The target is a ketoreductase (KR) domain-containing protein from Eurotiomycetidae.

Target sequence: MGGTEDGRKSVLITGCSPGGIGNSLAREFHRNGLRVFATARDAKTIEDLASIGVETLSLTVDDEKSVRQCFEDIKGKLGEKGLDYLVNNA

Starting binder: MSIAYIIHLDVPGGTPDDDSPEGKAFMKEFEEELSDGSAEEQVEIARSIQDLINELANSPHPDVKLLVIKLRGMLRYLKKILKERGISL

Computed backbone of the complex, before any changes:
């Protein structure tokens, strides 16, 4: 399978609900050219981030199955590059 | 591809330059996470922290400025322990 030539550094940010620091950081990281994966317990609550082009996922940080699924989804999107940064706000 | 060399940033809490209990706790946790690391791992972490600082340094947003302050403190500590191991960054 051919690789994607996305040169951006990537970041996963937890706890991105509107009105919180995680949401603000997601917007700023995106504006600065990073590939942002923003999460909340329910991704429907962060459609504001999706509307500007931030990639959104559901994540329940204390649920091992949810964490594994989220990382597998991100791994599928990143291919060989891997995730560069994790911001733990949740 | 696997996730490697993830820089874990706890947003709540104090800053490295802060004499508060929160700032001291932040740095103590970071120091403990690094204590078992090889010099090669510490160099990679330091380079990743520097890269992130470079990406964010010009942001005017106060939450980002706070994060950059934390990152600079983390990088300062890493440079110190690497220098003690004979590695200058």
């Amino acid at each position: 399978m051919g690789g994607t030539e996305d040169g951006r550094k990537s970041v996963l940010i937890t706890g991105c609900s509107p009105g919180g620091i995680g949401n603000s950081l997601a917007r700023e990281f995106h504006r600065n050219g990073l590939r942002v994966f923003a999460t909340a317990r329910d991704a429907k609550t962060i459609e504001d981030l999706a509307s500007i082009g931030v990639e959104t996922l559901s994540l329940t940080v204390d649920d091992e199955k949810s964490v594994r699924q989220c990382f597998e989804d991100i791994k599928g999107k990143l291919g060989e590059k891997g995730l560069d940064y994790l911001v733990n706000n949740a | 591809m696997s996730i490697a060399y993830i820089i874990h940033l706890d947003v709540p809490g104090g800053t490295p330059d802060d004499d508060s209990p929160e700032g001291k706790a932040f740095m103590k946790e970071f120091e403990e996470e690094l204590s078992d690391g090889s010099a090669e791992e510490q160099v990679e972490i330091a380079r990743s922290i520097q890269d992130l600082i470079n990406e964010l340094a010009n942001s005017p947003h106060p939450d980002v400025k706070l994060l950059v302050i934390k990152l600079r403190g983390m990088l300062r500590y890493l440079k110190k322990i690497l220098k003690e191991r004979g590695i200058s960054l």

All structures and effects on binding described here come from computation, not from experimental measurement.

The first mutant, V11T, changes a binder loop residue that only grazes the target's Asn89. The swap is predicted to be deleterious. Thr11 keeps no steady hold on the target, although the binder's His61 gains contact with target Ser24. The new hydroxyl may lack a partner, but such faint contacts say little about the cause.

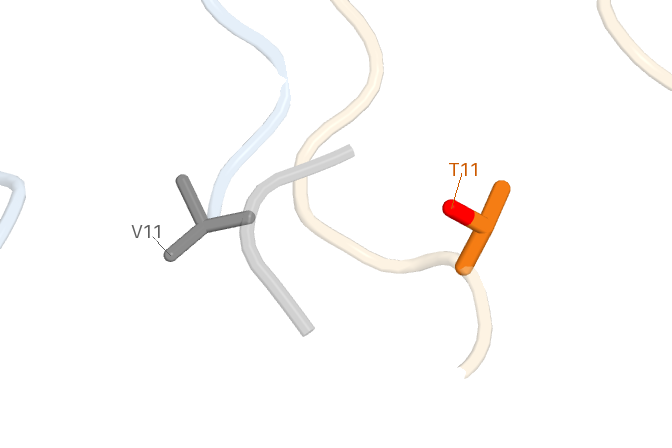
V11T, with the old side chain in gray and the new one in orange; target residues, blue in these close-ups, are too distant to be drawn. These views use one predicted model apiece and draw its polar contacts as dashes; the text follows the consensus of the predictions, so the two can differ.

M1F alters the binder's first residue, a loop methionine in slight contact with target Lys75. This mutant is predicted to bind worse than the starting design. Yet the new ring lies against the target's Phe71, Ile74, Lys75 and Leu83, and the binder's Glu55, Ser59 and His61 also pick up interactions. The added contacts do not explain the loss.

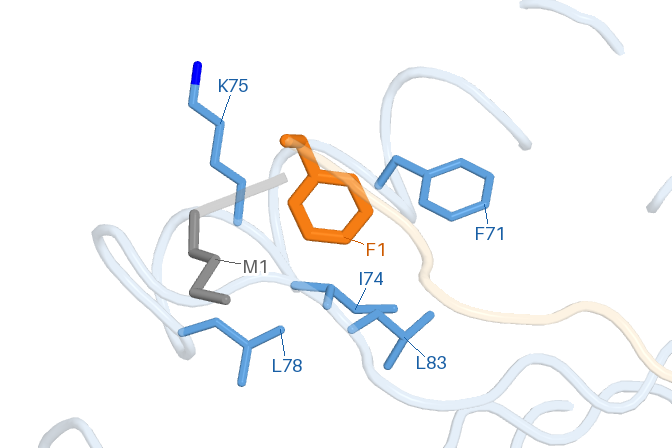
M1F with target Phe71, Ile74, Lys75, Leu78 and Leu83.

In the binder's first strand, H8V replaces a histidine that brushes target Leu86 and Asn88. The predicted effect is deleterious. Val8 touches the same residues just as lightly, and although valine generally suits strands, it brings nothing new to the interface. Why histidine does better is unclear.

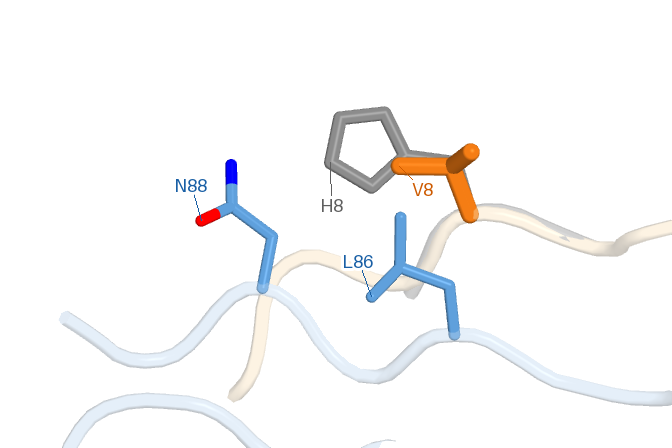
H8V with target Leu86 and Asn88.

L52F lies in the binder's second helix, where Leu52 rests against target Tyr85 and shares a hydrogen bond with it that involves the backbone. The mutant is predicted to bind better and becomes the running best. Phe52 still meets Tyr85 and also reaches the target's Phe29 and Val87. A broad, flat ring probably suits this hydrophobic patch because it can bridge the target's helix and strand.

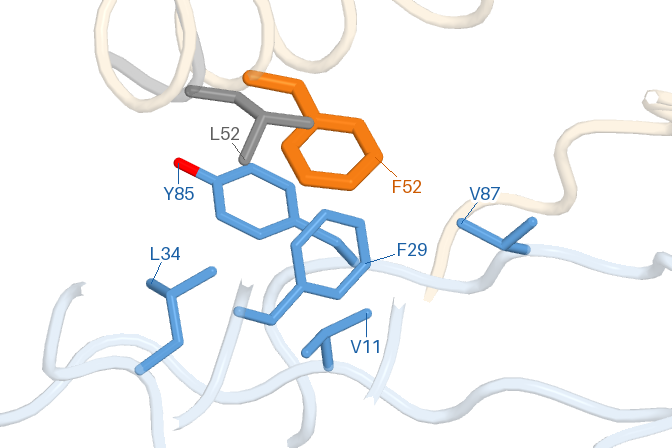
L52F with target Val11, Phe29, Leu34, Tyr85 and Val87.

Just before the binder's first strand, Ile6 makes only glancing contact with target Asn88 in the running best. Swapping it, I6T, is predicted to be strongly deleterious. Thr6 sits against target Leu86, and the binder's Leu9 gains contact with target Asn89. A smaller, more polar side chain may be a poor neighbor for leucine, though the contacts hardly account for so large a drop.

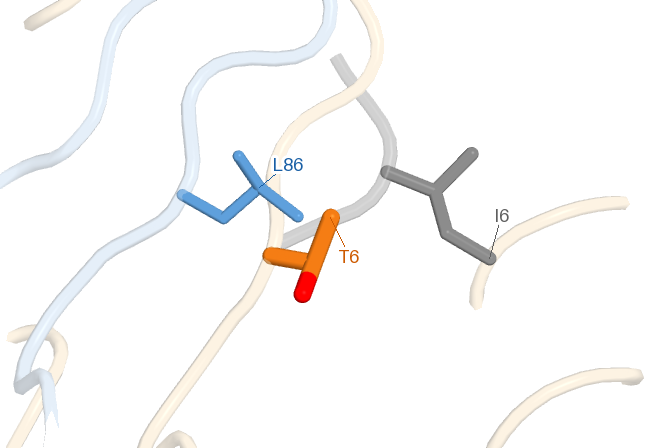
I6T with target Leu86.

E55G removes a side chain from the binder's second helix that leans on target Leu34 and Tyr85. Predicted binding is much worse. Gly55 makes a backbone hydrogen bond to target Asn32, and the binder's Ala4, Tyr5 and His8 gain hydrogen bonds to target Asp84 or Asn88. However, binder His61 and Val64 lose target Glu28, and binder Asp63 loses its hydrogen bond to target Ser24. Glycine offers no side chain to pack and tends to destabilize helices, which may loosen this side of the interface.

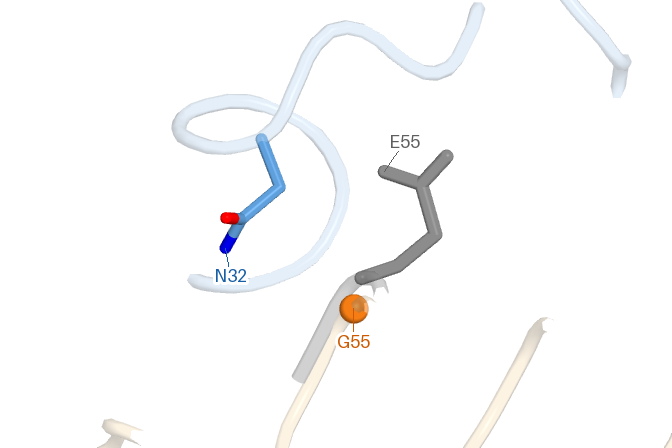
E55G with target Asn32.

The binder's Ser59, in the loop after that helix, hydrogen-bonds to target Glu28. S59T is predicted to be neutral, so the running best keeps serine. Thr59 rests against Glu28 and hydrogen-bonds to target Asn32 instead, while the binder's Tyr5 loses contact with target Tyr85. Either small hydroxyl side chain seems able to find a partner on this polar surface.

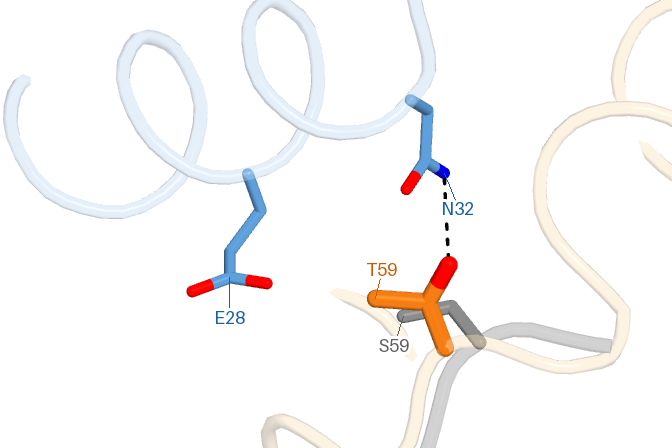
S59T with target Glu28 and Asn32.

L9V shortens a binder strand residue that, in the running best, reaches target Ile21 and Leu25. The swap is predicted to be beneficial and is carried forward alongside L52F. The pose shifts: Val9 forms backbone hydrogen bonds with target Leu86 and Asn88, binder Ile7 pairs with target Asp84, and binder Ile6 settles against target Leu83 and Tyr85. In exchange, binder Tyr5 loses target Tyr85 and Phe52 loses target Val87. Valine branches at its beta carbon and favors an extended backbone, so the gain probably comes from better pairing between the binder and target strands.

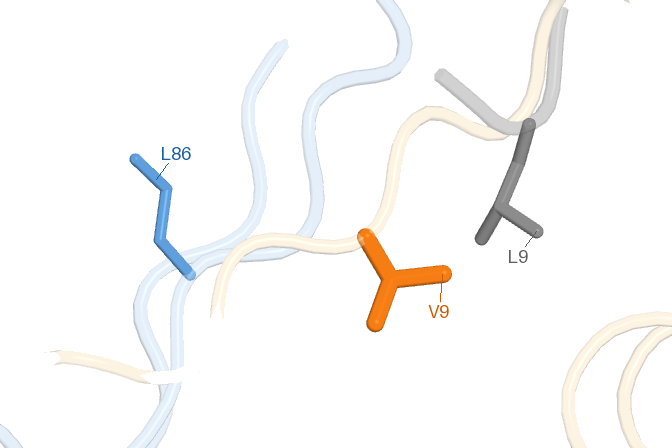
L9V with target Leu86.

D51N takes the charge off a residue in the binder's second helix that forms a salt bridge with target Lys9. This mutant is predicted to bind far worse. Asn51 lies against target Tyr85 instead, and the pose moves. Binder Ile7 gives up its backbone bond with target Asp84 and gains one with Asn88, while binder Ile6 leaves target Leu83 and Tyr85. Asparagine is nearly the same size as aspartate, so the missing charge is the likely cause; the salt bridge may help hold the whole binder in position.

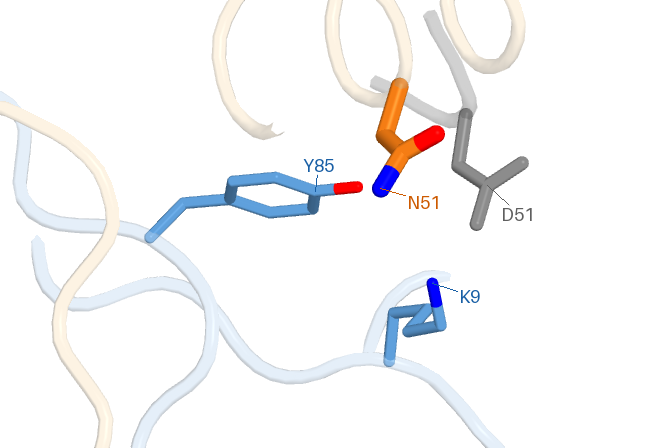
D51N with target Lys9 and Tyr85.

F52M puts a flexible chain in place of the binder's ring, which now contacts target Phe29 and Tyr85 and has a backbone hydrogen bond to the latter. The prediction is strongly deleterious. No reliable pose emerges, so the contacts of Met52 cannot be read. Methionine is hydrophobic too, but it may lack the rigid, flat shape that this patch favors.

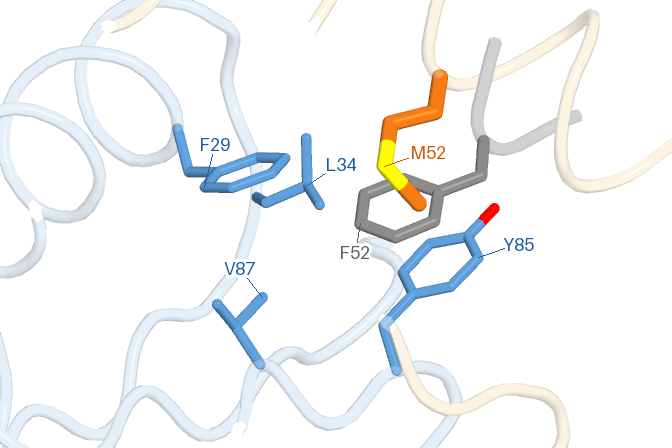
F52M with target Phe29, Leu34, Tyr85 and Val87.

E55L makes a binder helix position hydrophobic, replacing a glutamate that now lies against target Lys9 and Leu34. The mutant is predicted to bind worse. Leu55 touches target Phe29, Asn32 and Leu34, with a backbone hydrogen bond to Asn32. The pose shifts, however: binder Tyr5 and Ile7 now pair with target Leu86 and Asn88, Ile7 parts from target Asp84, and Ile6 loses target Leu83 and Tyr85. Glutamate may beat both leucine and glycine because it combines a chain that can pack with a negative charge near the target's Lys9.

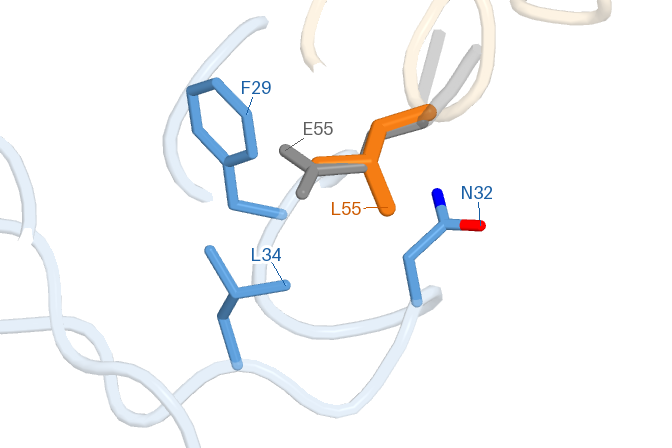
E55L with target Phe29, Asn32 and Leu34.

F52Y adds a hydroxyl to the binder ring that sits against target Phe29 and Tyr85. Binding is predicted to be far worse, and the modelled placement is too uncertain to interpret. Being aromatic is apparently not enough. The hydroxyl may crowd the patch, or be buried there without a hydrogen-bonding partner.

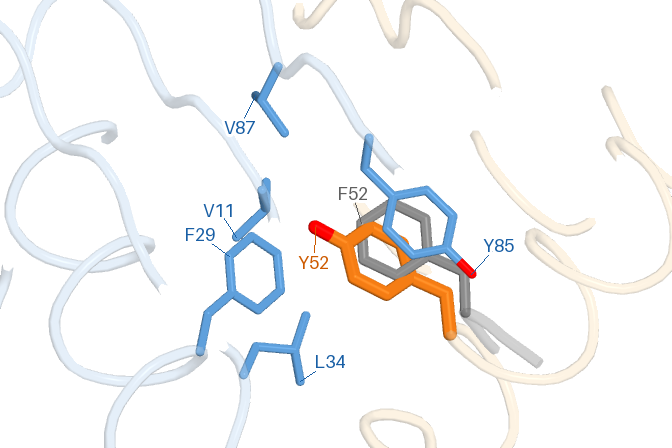
F52Y with target Val11, Phe29, Leu34, Tyr85 and Val87.

V9S places a small polar residue in the binder's strand, where Val9 pairs through its backbone with target Leu86 and Asn88. The swap is predicted to be deleterious. Ser9 only skims Asn88, and the pose changes, with binder Ile7 bonding to Asn88 and losing target Asp84, and binder Ile6 losing target Leu83 and Tyr85. Serine has the same backbone atoms as valine, but its weaker preference for strands may let the pairing slip.

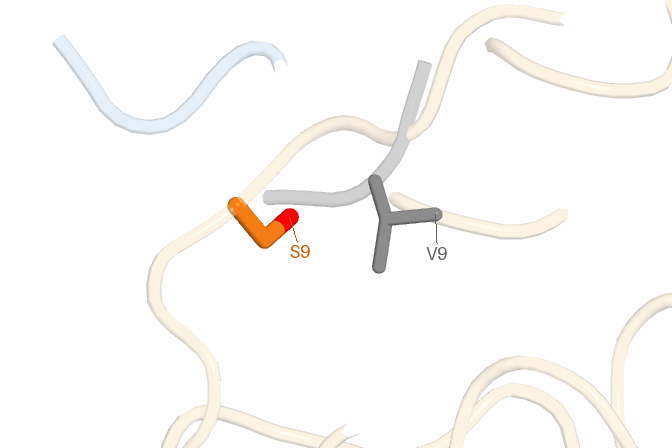
V9S, with no target residue near enough to be drawn.

F52L restores the original leucine in place of the binder ring that contacts target Phe29 and Tyr85, this time with Val9 present. A much worse binder is predicted, and its pose cannot be assigned with confidence. The result agrees with the earlier gain from L52F, and it suggests that the arrangement adopted with Val9 depends on phenylalanine filling this patch.

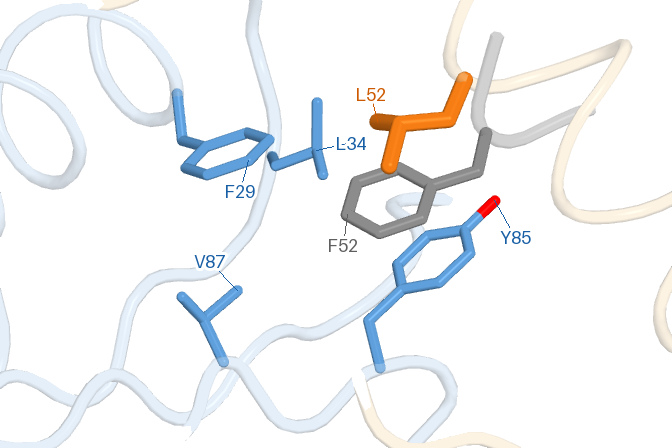
F52L with target Phe29, Leu34, Tyr85 and Val87.

V9Q introduces a long polar side chain at the binder strand position whose backbone bonds to target Leu86 and Asn88. This mutant is predicted to bind worse. Gln9 makes only faint contact with target Gly20, Ile21 and Asn89. In the shifted pose, binder Ile6 moves off target Leu83, Tyr85 and Leu86 and onto Asn88. Like leucine and serine, glutamine lacks beta branching, which supports the idea that valine helps by steadying the strand.

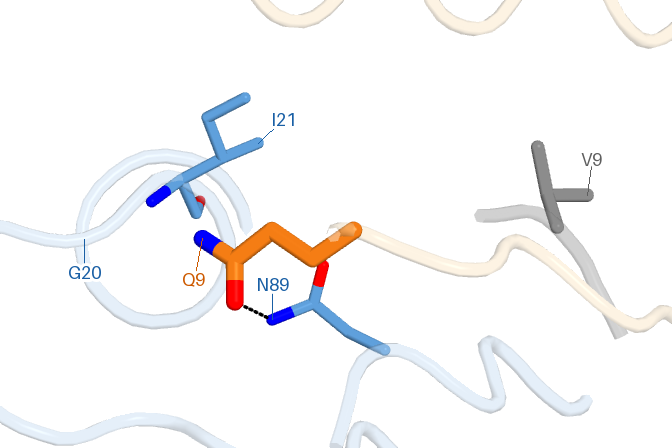
V9Q with target Gly20, Ile21 and Asn89.

I7V trims a binder strand residue that rests against target Tyr85 and forms backbone hydrogen bonds with target Asp84 and Leu86. The swap is predicted to be beneficial, and the mutant becomes the running best. Val7 keeps all of those interactions. Elsewhere, binder Val9 and Phe52 gain contact with target Val87 and binder Ser59 nestles against target Glu28, while binder His61 loses target Ser24. Shedding a methyl group while staying beta-branched may let the neighboring residues seat more closely.

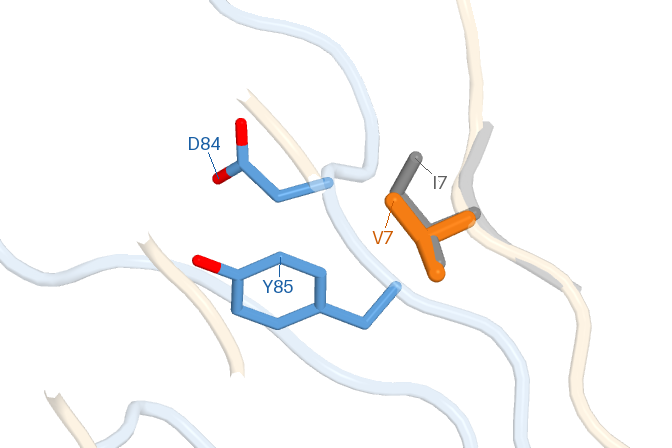
I7V with target Asp84 and Tyr85.

The best design overall carries I7V/L9V/L52F. It is predicted to bind far better than the starting design, and its interface is modelled with confidence.

Final binder: MSIAYIVHVDVPGGTPDDDSPEGKAFMKEFEEELSDGSAEEQVEIARSIQDFINELANSPHPDVKLLVIKLRGMLRYLKKILKERGISL

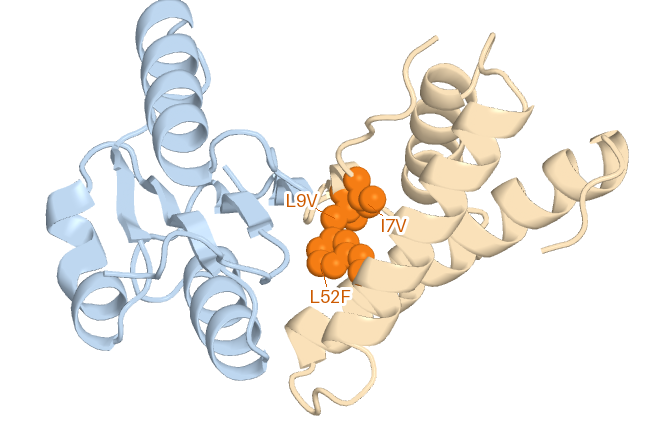
The final complex, with the target in pale blue, the binder in pale orange and the side chains that differ from the start as orange spheres.

The predictions favor a binder that pairs its backbone with the target's stretch from Asp84 to Asn88. Compact, beta-branched valines at binder positions 7 and 9 do this best among the residues tried. Around them, the favored design keeps hydrophobic Ile6 against target Leu83, Tyr85 and Leu86, His8 against Leu86, Asp10 hydrogen-bonded to Asn88, and Val11 against Ile21, Asn88 and Asn89.

On the binder's second helix, the predictions favor phenylalanine at position 52, set among target Phe29, Tyr85 and Val87, with leucine, methionine and tyrosine all poor substitutes. They also favor acidic residues beside it: Asp51 for the salt bridge to target Lys9, and Glu55 against target Leu34. Position 59 accepts serine or threonine near target Glu28. The binder's Leu56, His61, Asp63, Val64 and Leu67 cover the target helix from Ile21 to Phe29, but were never varied.

The changes to avoid, by these predictions, are polar side chains at binder positions 6, 9 and 11, valine at 8, and loss of the acids at 51 and 55. Extra hydrophobic contact is no guarantee of a gain either, as Phe1 and Leu55 each touch more of the target yet are predicted to bind worse.